User: An arginine sits on a strand of this target site, near an aspartate and loops bearing methionine, valine and leucine. The protein is 7,8-dihydroneopterin aldolase from unclassified Acidobacteriota, and the design is a 75-residue minibinder.

Target sequence: MTAATGRRPMDKILISGIDCVTAIGVTPEERTMKQRLSIDIEIWTDISRAAQHDSLKDALDYSKVAGVAMEVCRSRDFHLIETVAELTAGRILSDFPTRQVRILVRKISPVLEPRVNYVSVEIIRSR

Starting binder: GERVNLTGGRTFPDLAAEARYLRGLLRRLRDYRRENFGTFKRQLSPAEFRATVRSYRRFYRAVLARYRELRRRLA

Backbone model:
Amino acid sequence: MTAATGRRPMDKILISGIDCVTAIGVTPEERTMKQRLSIDIEIWTDISRAAQHDSLKDALDYSKVAGVAMEVCRSRDFHLIETVAELTAGRILSDFPTRQVRILVRKISPVLEPRVNYVSVEIIRSR
Amino acid sequence: GERVNLTGGRTFPDLAAEARYLRGLLRRLRDYRRENFGTFKRQLSPAEFRATVRSYRRFYRAVLARYRELRRRLA
């Protein structure tokens, strides 16, 4: 709860389950096999203007947001999912009309880690 | 000799523990293929997908060979 803010992010847009293939892992073997990542992006933004006018020009473009995550995932080899999350958050804060984003990155069925359904990182970043 | 990092840097108290881990790893590799190769085929170029399949097969074979070696030593 912030008592000093004159506004709060009431609305958000969730883009869930962005399905990416990434060369990621601390060892070369992990990176050559590739890893499926699932990425959720929550973007705090006021959606009332787009809704009031029923207008695409006032709406956040969900496919471009998902495209950023996919571009990051394919841009290079990574060691850590933390880095994928940070770069994605930075790109979204830079490119879209939002001051706050949540990124959740999940490794789906990681082979070399303990038997788990997934390992994930969640970050919240503000501008 | 020189080896692929089959266990992600894990150490084992004995050969039997390593063999049990590798048996589980073979199962996880089969699950990984089943769960991921459809997505890989859709998202990777044909050349990238073929390279990924080759890398998977190479890794699987290395794990299997080590597992069989351990089974022989433990028999």

How should I read the effects of editing the binder?

Model: All structures and outcomes here are computed, so experiments might show something different. Each round compares an edit with the parent sequence, the best design up to that point.

User: What does Phe40→Leu do in the binder's first helix?

Model: It is expected to enhance affinity and joins the parent sequence. Leucine touches target Val21 and Lys34, as phenylalanine does. Elsewhere, binder Asn36 gains a hydrogen bond to target Gln35, while bonds to target Ser109, Val111 and Leu112 disappear. The smaller side chain may let the helix settle differently.

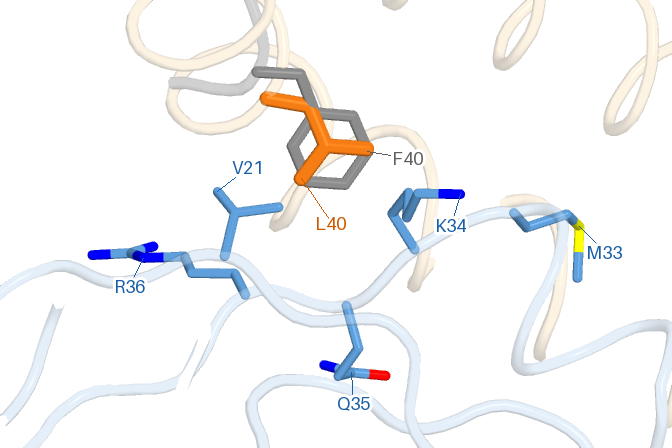
Phe40→Leu near target Val21 and Lys34, with the old side chain gray, the new one orange and target residues blue. The close-ups each come from a single predicted structure, whose polar contacts are dashed; the text follows the consensus of the predictions, so the two can differ.

User: What about Leu44→Gln, in the loop between the helices?

Model: Predicted affinity is far lower, so leucine stays. It rests against target Val21, whereas the glutamine variant cannot be placed reliably on the target. This spot probably needs a nonpolar partner.

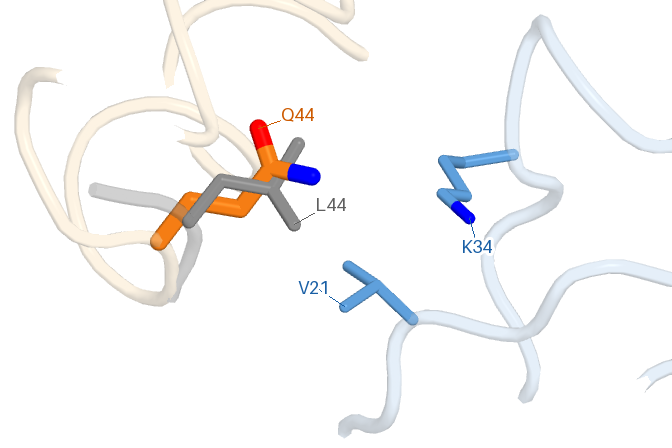
Leu44→Gln beside target Val21 and Lys34.

User: How does Thr39→Glu fare in the first helix?

Model: Predicted binding is reduced. Threonine hydrogen-bonds to both Asp19 and Arg36 of the target. Glutamate still touches the arginine but loses those bonds and brings negative charge close to the aspartate, which likely repels it.

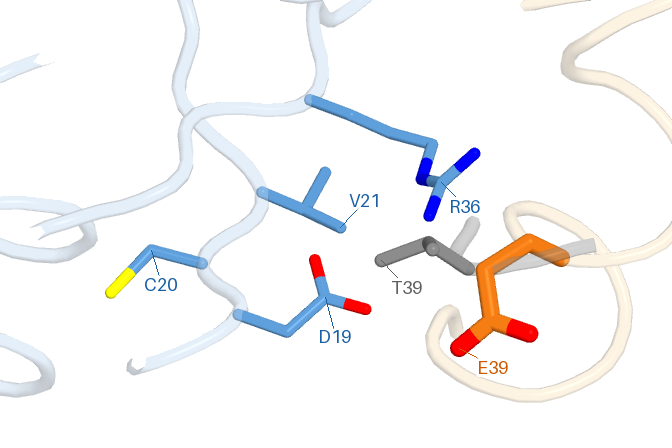
Thr39→Glu with target Asp19 and Arg36.

User: And Thr39→Ala?

Model: This is expected to reduce affinity sharply, and threonine remains. No dependable bound arrangement emerges. Alanine has no hydroxyl, so losing the bonds to target Asp19 and Arg36 is a plausible cause.

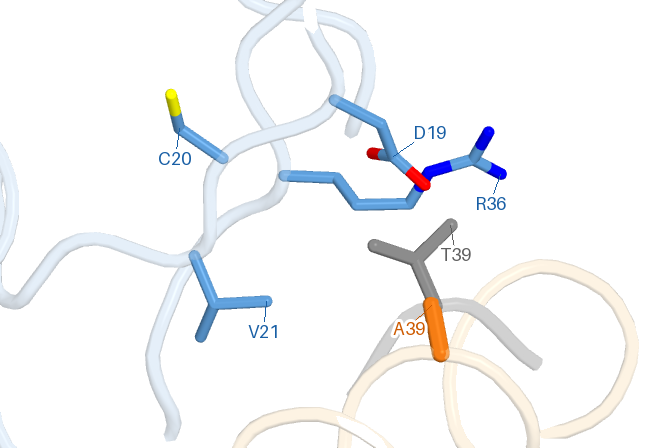
Thr39→Ala near target Asp19, Val21 and Arg36.

User: What happens with Leu25→Ile, earlier in that helix?

Model: Predicted affinity is much higher, and the edit is carried forward. Leucine contacts target Leu112, while isoleucine meets Val111 and Glu113. Binder Tyr21 and Arg28 also gain contacts with that target loop. Branching closer to the backbone may fit its surface better.

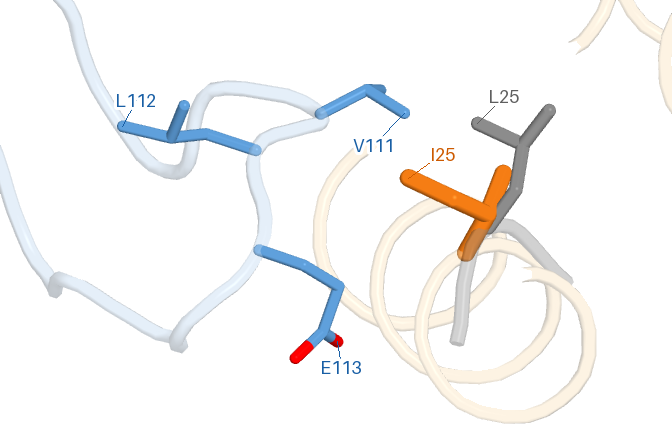
Leu25→Ile with target Val111, Leu112 and Glu113.

User: What about Arg10→Ala, in the binder's opening loop?

Model: Predicted binding is essentially unchanged, and the parent sequence keeps arginine. Its hydrogen bond to the backbone of target Glu113 appears dispensable, since alanine makes no lasting contact in its place.

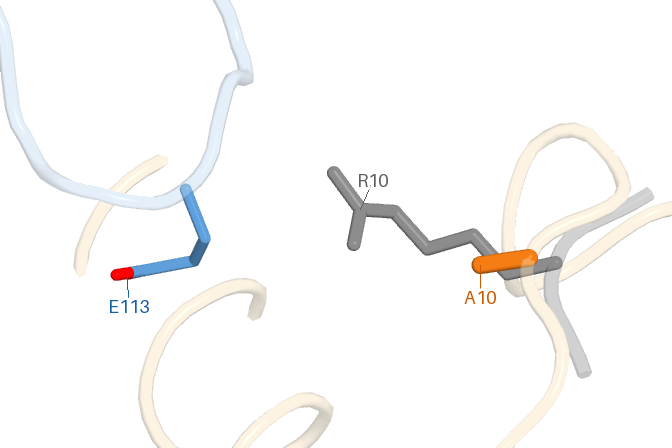
Arg10→Ala with target Glu113.

User: And Arg28→Ser, in the first helix?

Model: Predicted binding is improved, so serine enters the parent sequence. Arginine forms a salt bridge with target Glu113 but also lies near the positive charge of target Arg115. Serine instead hydrogen-bonds to the backbone of target Pro110 and Leu112. A short polar group seems to suit this loop, and relief from repulsion may help, although binder Arg27 now approaches the same target arginine.

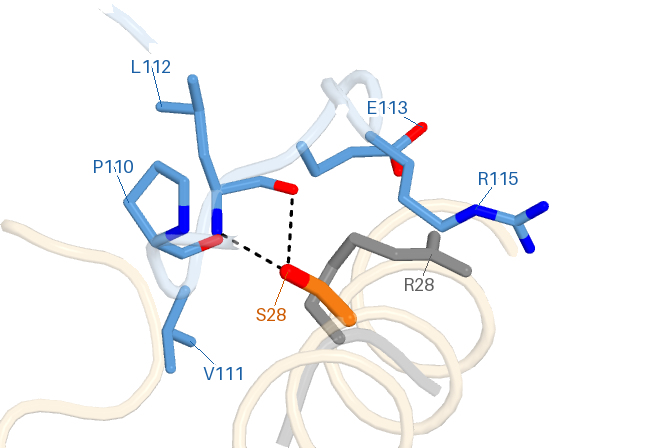
Arg28→Ser among target Pro110, Leu112, Glu113 and Arg115.

User: What does Tyr32→Trp do, one turn along?

Model: Predicted affinity is far lower. Both rings touch target Met33 and Val111, but tryptophan trades a hydrogen bond to the backbone of target Lys34 for one to Gln35. The salt bridge from binder Glu48 to target Arg74 also goes, suggesting that the larger ring shifts the binder.

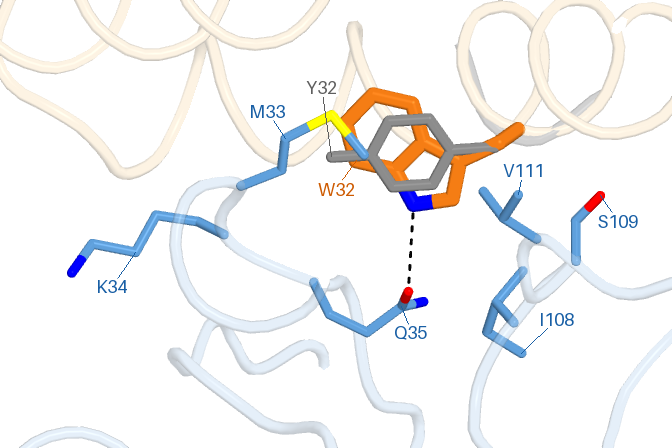
Tyr32→Trp near target Met33, Lys34, Gln35 and Val111.

User: How about Ile25→Ala?

Model: The edit is expected to reduce affinity, so isoleucine stays. It lies across target Val111, Leu112 and Glu113, while alanine only grazes Glu113. A methyl group is probably too small to cover this surface.

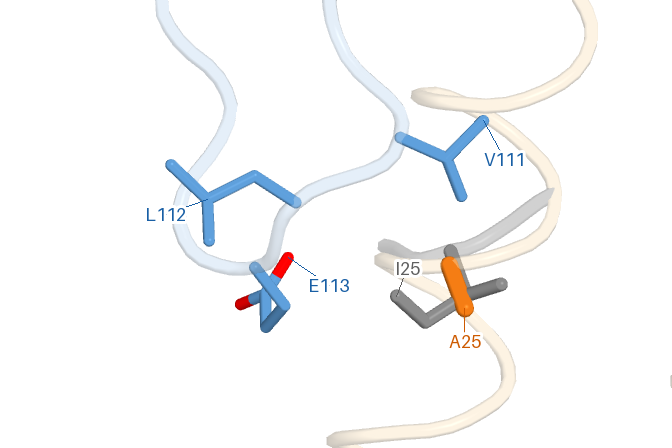
Ile25→Ala beside target Val111, Leu112 and Glu113.

User: And Tyr32→Thr?

Model: Predicted binding is about the same, and tyrosine is retained. Threonine gives up the ring's contacts but hydrogen-bonds to the backbone of target Ser109. Binder Gln43 and Thr52 gain contacts as Asn36 and Leu40 lose some. These shifts may balance out, and an aromatic ring does not seem essential here.

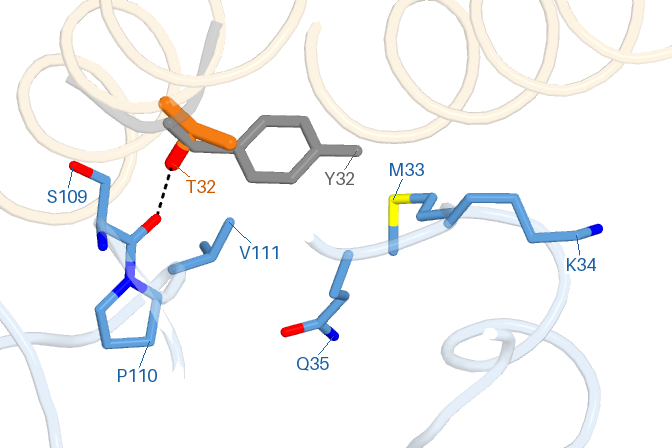
Tyr32→Thr with target Met33, Ser109 and Val111.

User: What follows from Ser28→Met?

Model: Predicted binding is greatly reduced. Methionine touches target Val111 and Arg115 but loses serine's bonds to the backbone of target Pro110 and Leu112. With arginine also ranking below serine, the position appears to prefer a small hydrogen-bonding side chain.

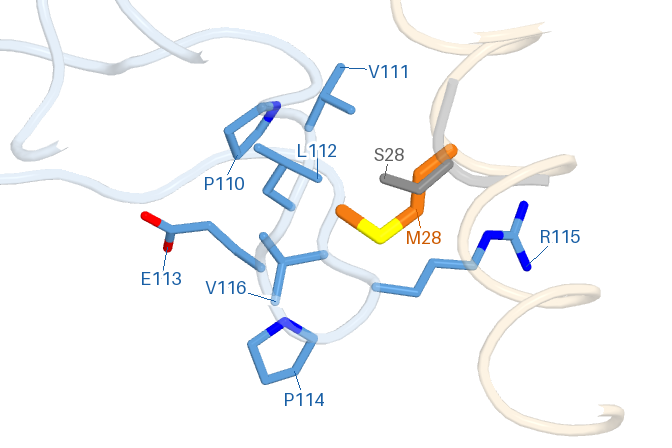
Ser28→Met near target Pro110, Val111, Leu112 and Arg115.

User: What about Asn36→Glu, also in the first helix?

Model: Predicted affinity is much lower. Asparagine hydrogen-bonds to target Gln35 and to the backbone of target Arg36 and Ile108. Glutamate replaces these bonds with a salt bridge to that arginine and a bond to target Ser109. The charge pairing apparently cannot make up for an amide that both donates and accepts hydrogen bonds.

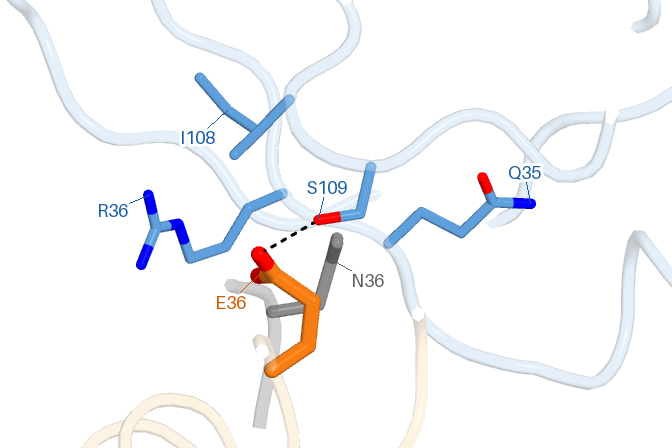
Asn36→Glu with target Gln35, Arg36, Ile108 and Ser109.

User: And Asn36→Asp?

Model: It too is expected to reduce affinity greatly. Aspartate keeps a bond to the backbone of target Arg36 and adds one to Ser109, but loses those to Gln35 and Ile108. Since it is about the size of asparagine, the missing donor or added charge is the likely cause.

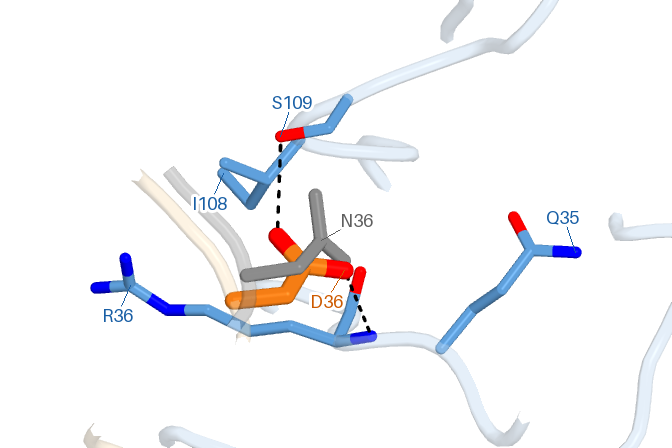
Asn36→Asp among target Gln35, Arg36, Ile108 and Ser109.

User: How does the round with Thr39→Tyr go?

Model: Predicted binding is strongly reduced. Tyrosine lies against target Asp19, Val21 and Arg36 without making threonine's hydrogen bonds, and binder Glu35 and Asn36 lose bonds too. Together with glutamate and alanine, this suggests a need for a hydroxyl close to the helix.

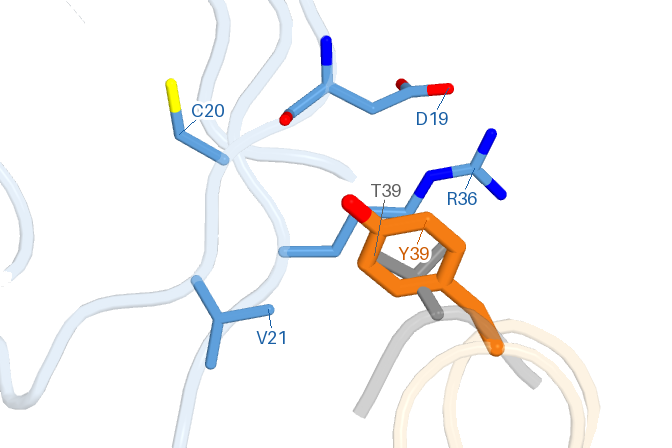
Thr39→Tyr beside target Asp19, Val21 and Arg36.

User: What does Gly24→Lys do in the first helix?

Model: Predicted affinity is lower, so glycine stays. It just brushes target Glu113, and lysine forms no stable contact despite its opposite charge. Binder Tyr21 and Ile25 both lose touch with that glutamate, so the added bulk may disturb their fit.

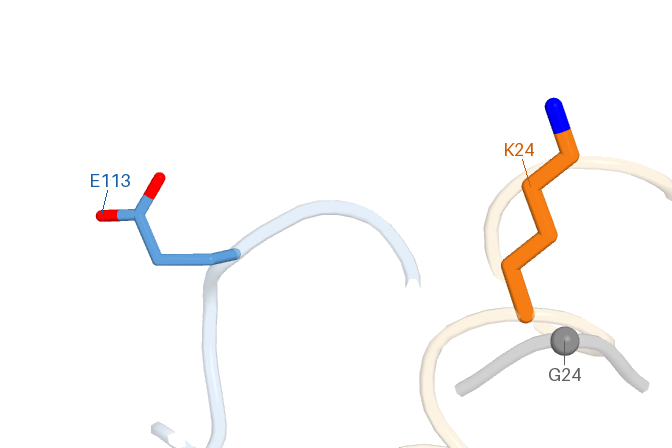
Gly24→Lys with target Glu113.

User: And Asn36→Ile?

Model: Predicted affinity is far lower, and asparagine remains. Isoleucine touches target Arg36, Ile108 and Ser109, but its side chain cannot form hydrogen bonds. Nonpolar contact seems a poor substitute for the amide's network.

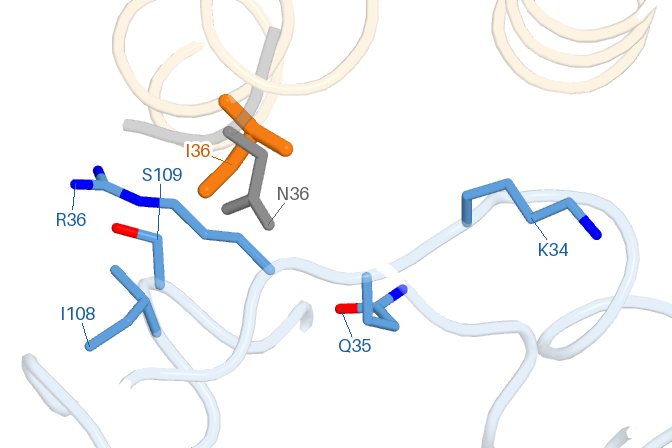
Asn36→Ile near target Arg36, Ile108 and Ser109.

User: Which design ranks best overall?

Model: The one with Leu25→Ile + Arg28→Ser + Phe40→Leu. Its predicted affinity is far higher than the starting binder's, and its interface is modelled with confidence.

Best sequence: GERVNLTGGRTFPDLAAEARYLRGILRSLRDYRRENFGTLKRQLSPAEFRATVRSYRRFYRAVLARYRELRRRLA

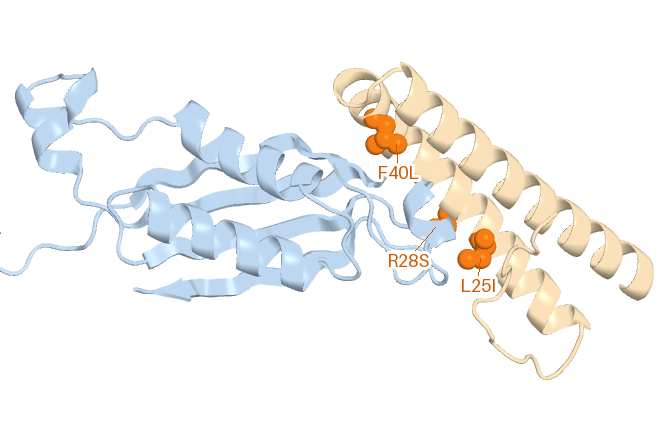
The whole complex, with the target pale blue, the binder pale orange and side chains that differ from the start as orange spheres.

User: What does this target want from a binder?

Model: The predictions favor a helix with short, precisely placed polar side chains. Binder Ser28 bonds to the backbone of target Pro110 and Leu112, binder Asn36 to target Gln35, Arg36 and Ile108, and binder Thr39 to target Asp19 and Arg36. Around these, they favor medium-sized nonpolar residues: binder Ile25 on the target loop from Val111 to Glu113, and binder Leu40 and Leu44 against target Val21 and Lys34.

Binder position 10 tolerates alanine, and position 32 accepts tyrosine or threonine. The predictions argue against long side chains at 24 and 28, tryptophan at 32, alanine at 25 and glutamine at 44. They also disfavor giving up the amide at 36 or the short hydroxyl side chain at 39, even for an acid that could pair with target Arg36.